# Side-chain variants of a nanobody directed at a YlxR domain-containing protein

The target is a YlxR domain-containing protein from Pseudodesulfovibrio.

Target sequence: MGGKGHQPERMCVVCRERFPKGELMRYVLPEETDGPDASPVPDPAMNRPGRGYYVCGQARCGERFPKMIVGLMKKRAR

Starting nanobody (VHH), numbered sequentially along the chain: QVQLVESGGALVQPGGSLRLSCAASGFTSDYYKMSWYRQAPGKEREWVAAIDEGEGITSYEDSVKGRFTISRDDARNTVYLQMNSLKPEDTAVYYCARTEAIGSFVTYYWGQGTQVTVSS

The two are predicted to dock like this:
Amino acid sequence: MGGKGHQPERMCVVCRERFPKGELMRYVLPEETDGPDASPVPDPAMNRPGRGYYVCGQARCGERFPKMIVGLMKKRAR
Amino acid sequence: QVQLVESGGALVQPGGSLRLSCAASGFTSDYYKMSWYRQAPGKEREWVAAIDEGEGITSYEDSVKGRFTISRDDARNTVYLQMNSLKPEDTAVYYCARTEAIGSFVTYYWGQGTQVTVSS
Repeated sequence: MGGKGHQPERMCVVCRERFPKGELMRYVLPEETDGPDASPVPDPAMNRPGRGYYVCGQARCGERFPKMIVGLMKKRAR
Repeated sequence: QVQLVESGGALVQPGGSLRLSCAASGFTSDYYKMSWYRQAPGKEREWVAAIDEGEGITSYEDSVKGRFTISRDDARNTVYLQMNSLKPEDTAVYYCARTEAIGSFVTYYWGQGTQVTVSS
């Protein structure tokens, strides 16, 4: 196995810019069976199963993320 | 109330080593990451390394991998950046950062920075 010096990148869900994965805060959506009041689950260790959504360090992204993730929860395929 | 305080920056020769410290106080969230960033004159701030909560999994920007090591001492609420084999291009103000998640809110906290200068 050759060396793996490359840091994977992910897209911030708010600004849609790409960042090193280690720079971002990951969230996983709650299971639908958790009820209508369930919140997205923060996953700083990046080890929870499920589709991840990522937020970067820009202030405007942190401010907008709560509303955007609610919209994404409404749009998930079922 | 919350505070991040960096220390350890200095002037060093190429090939030298430094250890930066970042003491954290006043934080209460269990959902966080600690990171180092740096900003050279005239450039945008760039991410250097991160250590997650829990098992302490680390990640590094490609140009510092193998030379820099991020670590933490939970008893002292302190994160370190050991910098070896320093190069002139490592010259920058180094910032400690903490990313917290409380519910759906993501907040970044920044220290004031510590200057590292690598020069002959």

All structures and effects on binding described here are computed predictions, not measurements.

1. The first design carries p.Thr99Leu in CDR3 of the nanobody, where threonine rests against target Met25. Computed binding goes up, and this design becomes the running best. Leucine keeps Met25 and also reaches target Leu24, which suggests that a longer, nonpolar side chain suits this hydrophobic patch. Elsewhere in the binder, Ala50 meets target Gly22, Lys33 moves a hydrogen bond from the backbone of Gly22 to that of Lys21, and Asp62 and Tyr108 lose theirs to the target backbone at Gln7 and Gly57, respectively.

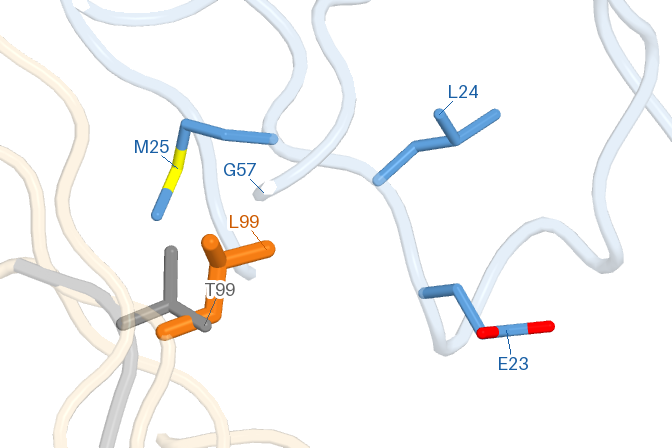
The p.Thr99Leu site, with the old side chain in gray, the new one in orange, and target Glu23, Leu24, Met25 and Gly57 in blue. Here and below, any dashes link polar atoms that lie close in one sampled model; only those that persist from model to model count as bonds in the text.

2. In CDR2, p.Ala50Lys replaces the alanine that now lies against target Gly22. The calculation disfavors the mutation, and alanine stays. Lysine still touches Gly22 but finds no new partner, while binder Trp47 loses its contacts with target Pro20 and Glu23. The long, charged side chain probably disturbs the seating of this framework tryptophan.

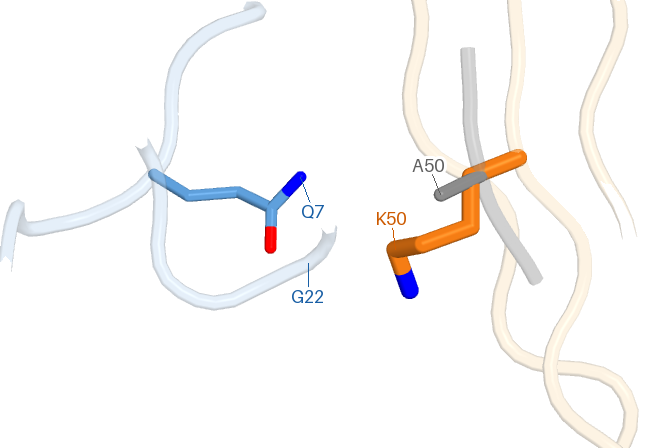
The p.Ala50Lys site with target Gln7 and Gly22.

3. The mutation p.Ser104Leu alters a CDR3 serine that contacts target Phe65 and Pro66. Computed binding rises, and the mutation joins p.Thr99Leu in the running best. Leucine gives up Phe65, retains Pro66 and adds target Tyr27, Pro40 and Ile69. These residues offer a largely nonpolar surface, which a branched hydrocarbon likely covers better than a short, polar side chain.

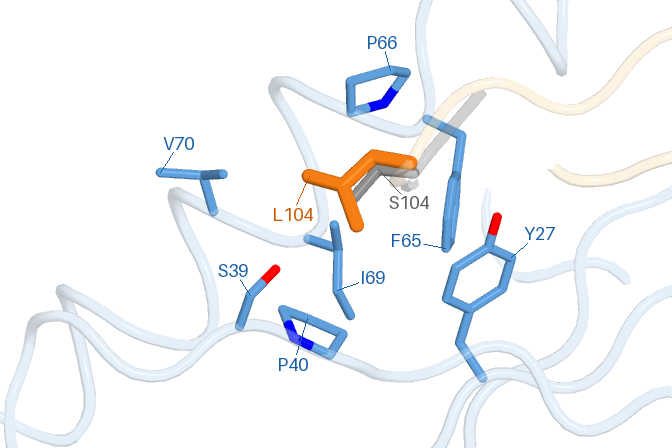
Close-up of p.Ser104Leu among target Tyr27, Pro40, Phe65, Pro66 and Ile69.

4. At the same position, p.Leu104Tyr puts an aromatic ring in place of the leucine lying against target Tyr27, Pro40, Pro66 and Ile69. Computed binding goes down, so leucine is retained. Tyrosine reaches target Val70 but loses Tyr27, and binder Asp62 gains a contact with target His6. Size alone does not appear to help here: a flat ring with a polar tip may fit the surface less well than leucine does.

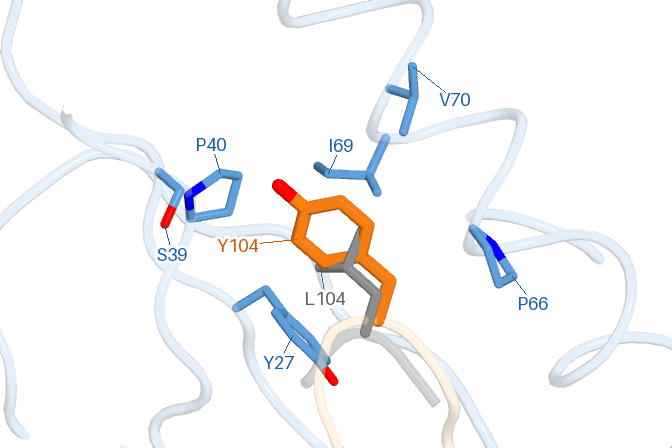
Close-up of p.Leu104Tyr among target Tyr27, Pro40, Pro66, Ile69 and Val70.

5. In CDR1, p.Tyr31Ala removes the ring of a residue that leans on target Pro42 and Pro44. Computed binding is essentially unchanged, and the running best keeps tyrosine. Alanine touches the same prolines, suggesting that this contact needs little more than the part of the residue nearest the backbone.

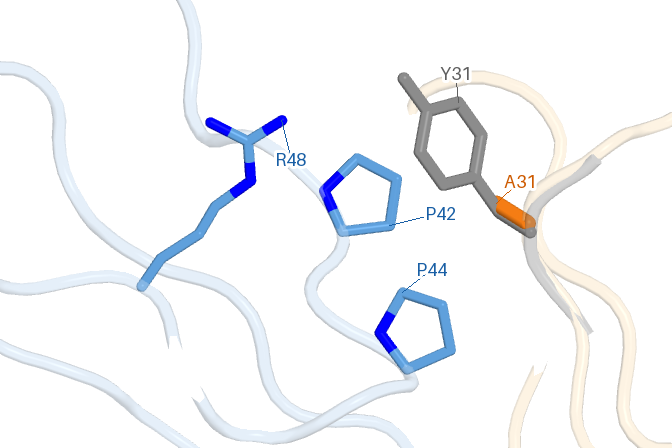
The p.Tyr31Ala site with target Pro42, Pro44 and Arg48.

6. The mutation p.Ala101Leu enlarges a CDR3 residue that sits against target Met25 and Pro42. The calculation strongly disfavors this design, and it is set aside. The nanobody can no longer be placed reliably on the target, so no new contacts can be described. A plausible inference is that alanine occupies a tight space with no room for leucine.

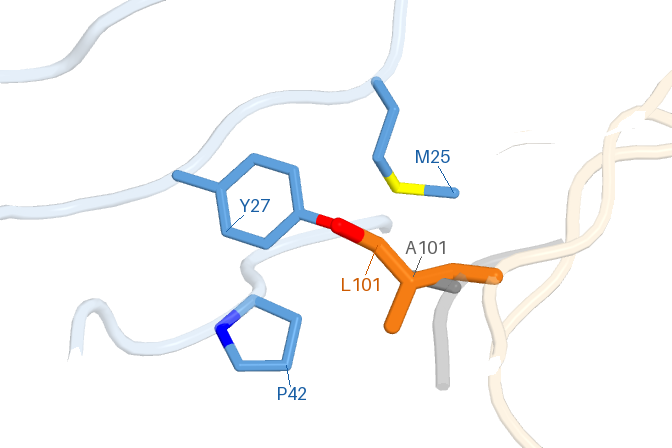
The p.Ala101Leu site with target Met25, Tyr27 and Pro42.

7. With p.Lys33Phe, the design replaces a CDR1 lysine that hydrogen-bonds to the target backbone at Lys21 and Leu24 and touches Pro44. Computed binding falls, and lysine remains in the running best. Phenylalanine lies along target Gly22, Glu23 and Leu24, but its side chain cannot donate hydrogen bonds. The new packing apparently fails to repay the loss of the polar links to the backbone.

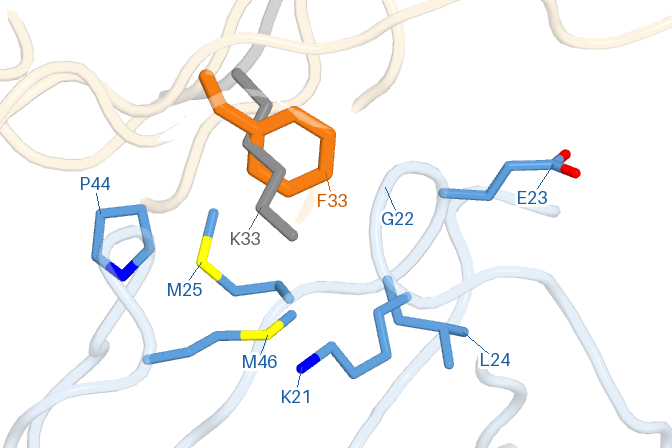
Close-up of p.Lys33Phe beside target Lys21, Gly22, Glu23, Leu24 and Pro44.

8. The neighboring mutation p.Tyr32Phe takes the hydroxyl from a CDR1 residue that only grazes target Met25 and Pro44. The calculation makes little distinction between the two designs, and tyrosine is kept. Phenylalanine is just as peripheral, although binder Asp62 picks up a contact with target His6. The hydroxyl seems to contribute little to the interface.

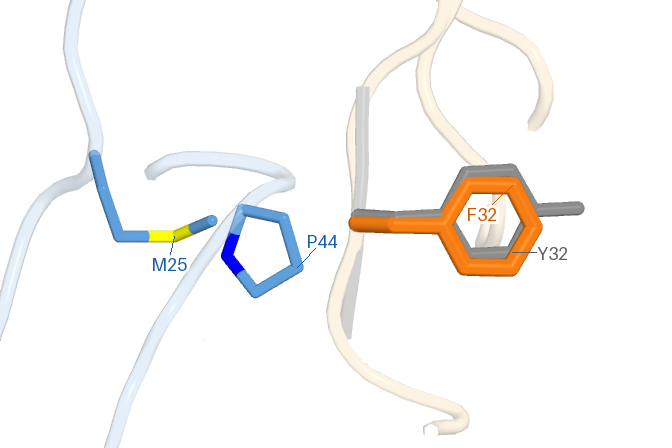
The p.Tyr32Phe site with target Met25 and Pro44.

9. The mutation p.Tyr31Asn introduces a small amide where the CDR1 tyrosine meets target Pro42 and Pro44. Computed binding holds about level, leaving the running best as it is. Asparagine preserves the proline contacts, as alanine does, which supports the view that they do not depend on an aromatic ring.

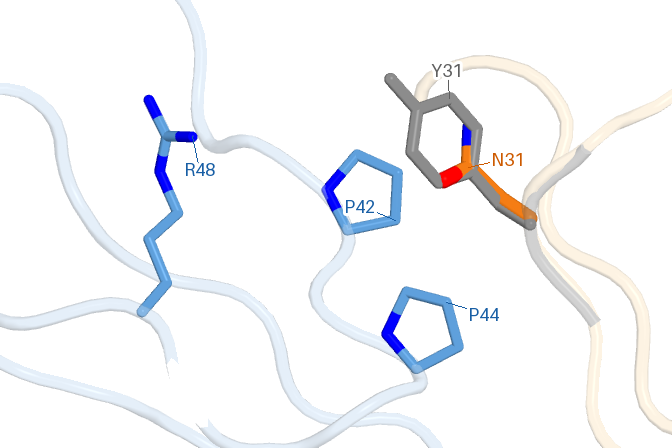
Close-up of p.Tyr31Asn beside target Pro42, Pro44 and Arg48.

10. In CDR3, p.Leu99Gly deletes the side chain that covers target Leu24 and Met25. This design is disfavored by the calculation, and leucine stays. Glycine loses Leu24 and only brushes Met25, while binder Tyr108 gains a hydrogen bond to the backbone of target Glu23. Since both threonine and glycine fare worse than leucine, nonpolar bulk is probably what matters at this position.

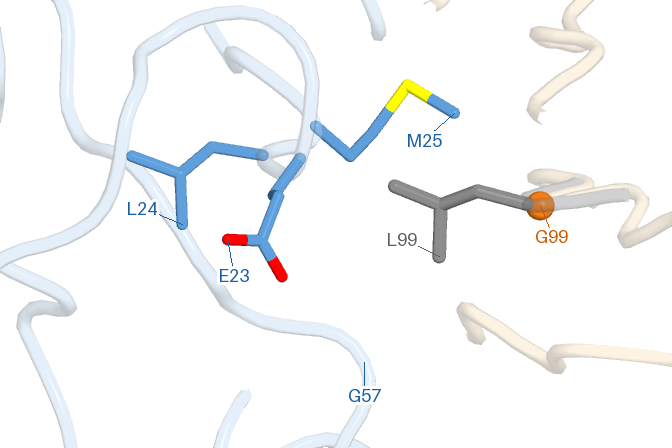
The p.Leu99Gly site with target Glu23, Leu24, Met25 and Gly57.

11. The mutation p.Tyr31Asp places a negative charge at the CDR1 position resting on target Pro42 and Pro44. There is no appreciable change in computed binding, and the mutation is not carried forward. Aspartate contacts the same prolines. Aromatic, small, polar and acidic residues thus behave alike here, perhaps because the end of the side chain remains exposed to solvent.

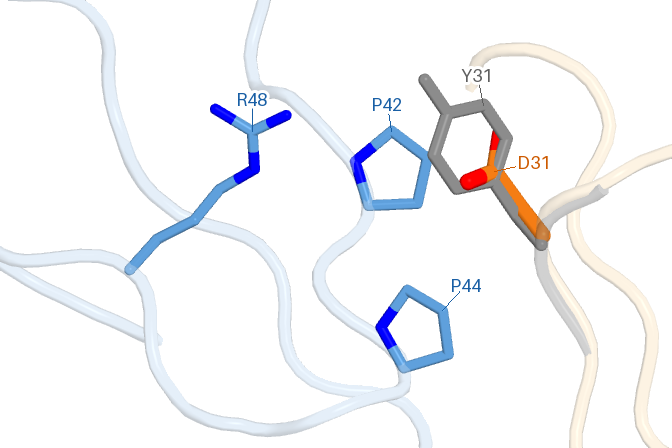
Close-up of p.Tyr31Asp beside target Pro42, Pro44 and Arg48.

12. With p.Glu100Asp, the design shortens an acidic CDR3 residue that has only a glancing contact with target Met25. Computed binding stays about the same, and the running best retains glutamate. Aspartate makes no consistent contact with the target, so the original touch was probably worth little.

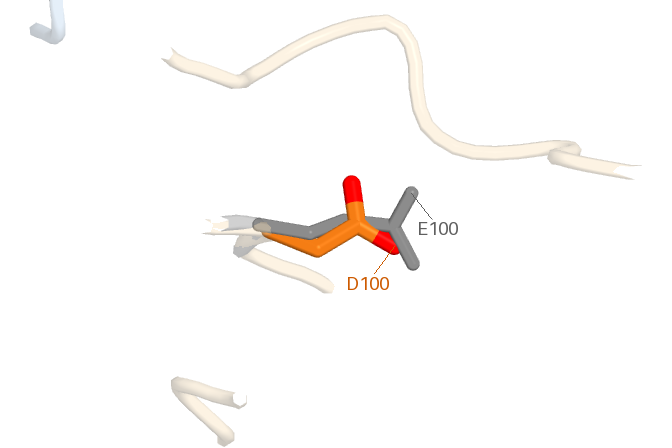
Close-up of p.Glu100Asp, with no target residue near enough to be drawn.

13. In CDR2, p.Glu53Ser replaces a glutamate that has no stable partner on the target in the running best. The calculation favors the mutation, which is carried forward alongside p.Thr99Leu/p.Ser104Leu. Serine itself only skims target Pro44, but the adjacent binder Asp52 now packs against that proline. A smaller, uncharged residue may let the loop settle closer, although these modest contact changes do not establish the cause.

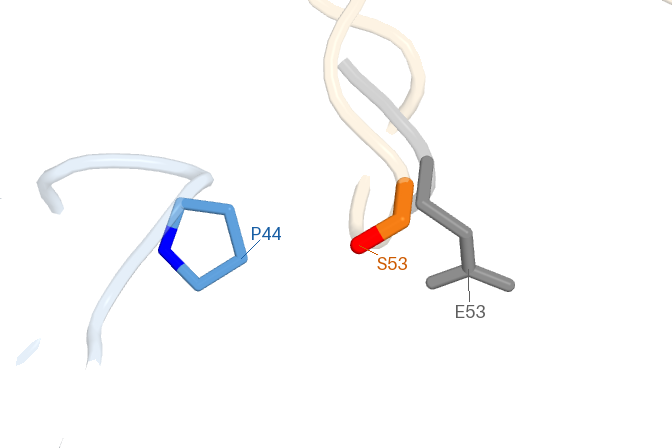
The p.Glu53Ser site with target Pro44.

14. The mutation p.Tyr108Lys exchanges a CDR3 tyrosine that touches target Gly57 for a flexible, positively charged residue. Computed binding goes up, making this design the running best. Lysine also touches Gly57 and gains no other partner, so the contacts do not explain the result. Attraction to the nearby target Glu23 is conceivable, but no salt bridge is seen in the model.

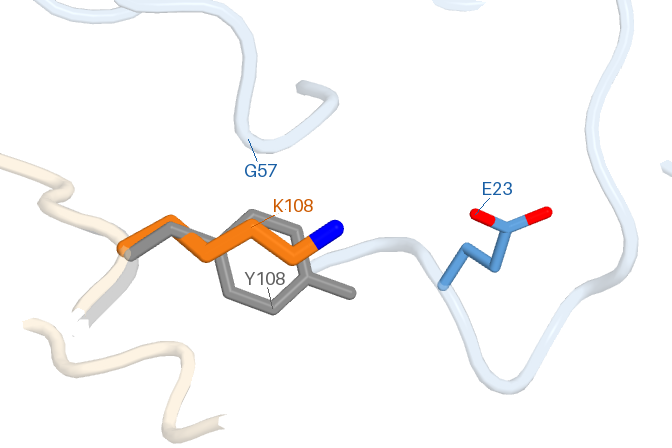
Close-up of p.Tyr108Lys beside target Glu23 and Gly57.

15. The mutation p.Ala101Gln lengthens the CDR3 alanine, which in the running best contacts target Met25, Tyr27 and Pro42. Computed binding drops, and alanine is kept. Glutamine holds those contacts and adds a hydrogen bond to the backbone of target Arg26, while binder Lys33 gains a contact with target Met25. The extra interactions may be outweighed by crowding or by the cost of burying an amide. Limited room would account for both glutamine and leucine being disfavored here.

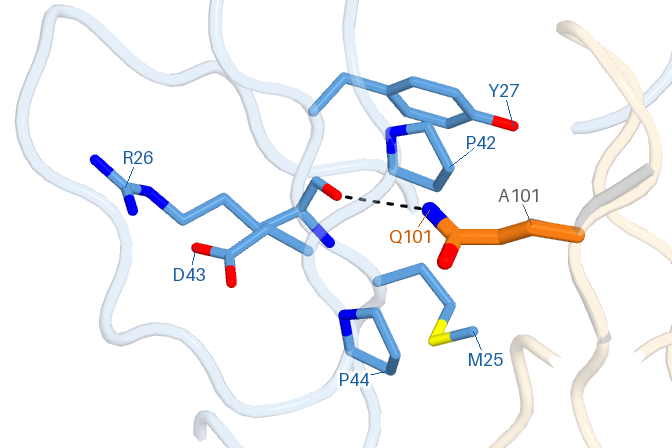
The p.Ala101Gln site with target Met25, Arg26, Tyr27 and Pro42.

16. Also in CDR3, p.Gly103Thr adds a side chain to a glycine whose backbone hydrogen-bonds to target Tyr27. The calculation shows no clear preference, and glycine remains. Threonine makes the same hydrogen bond, and the exchange is probably neutral because that interaction belongs to the binder's main chain.

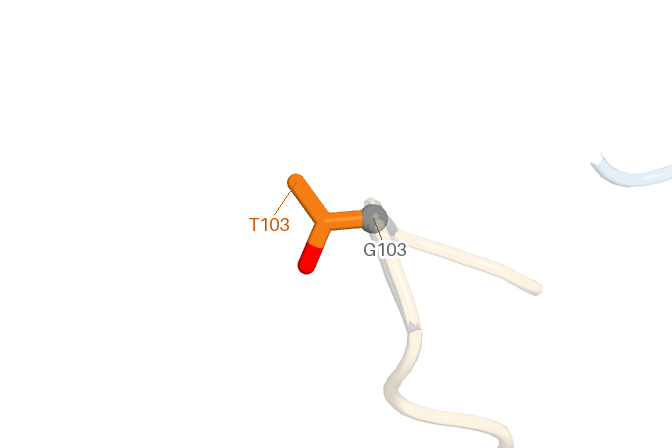
Close-up of p.Gly103Thr, with no target residue drawn.

The best design overall is p.Glu53Ser/p.Thr99Leu/p.Ser104Leu/p.Tyr108Lys. Its computed binding is far above that of the starting nanobody, and its interface is predicted with confidence.

Final sequence: QVQLVESGGALVQPGGSLRLSCAASGFTSDYYKMSWYRQAPGKEREWVAAIDSGEGITSYEDSVKGRFTISRDDARNTVYLQMNSLKPEDTAVYYCARLEAIGLFVTKYWGQGTQVTVSS

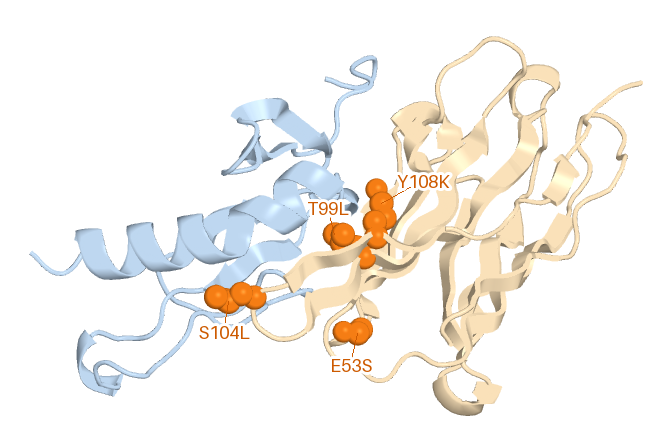
The whole final complex, with the target in pale blue, the binder in pale orange and the side chains that differ from the start as orange spheres.

Against this target, the predictions favor a CDR3 that fits nonpolar side chains of suitable size to the surface around target Met25 and Tyr27. Leucine is preferred at binder position 99, over target Leu24 and Met25, and at position 104, against target Tyr27, Pro40, Pro66 and Ile69. Between them, position 101 does best as a small alanine. In CDR1, lysine is favored at position 33, where it hydrogen-bonds to the target backbone, and in CDR2 alanine is favored at position 50. Ser53 and Lys108 of the binder also raise computed binding, for less certain reasons.

Other binder residues support the modelled interface but are not varied, so their preferences remain open. Phe105 rests on target Pro66, and Val106 on Met25, Tyr27 and Val55. In the framework, Tyr37 hydrogen-bonds to target Glu23, Trp47 covers Gln7, Pro20, Gly22 and Glu23, and Asp62 meets Gly5 and His6. In CDR2, Asp52 lies against target Pro44 and Ala45, and Glu55 hydrogen-bonds to Asn47.

Binder positions 31, 32, 100 and 103 tolerate the mutations tried, without predicted gain. The calculations argue against enlarging Ala101 above all, and also against lysine at position 50, phenylalanine at 33, glycine at 99 and tyrosine at 104.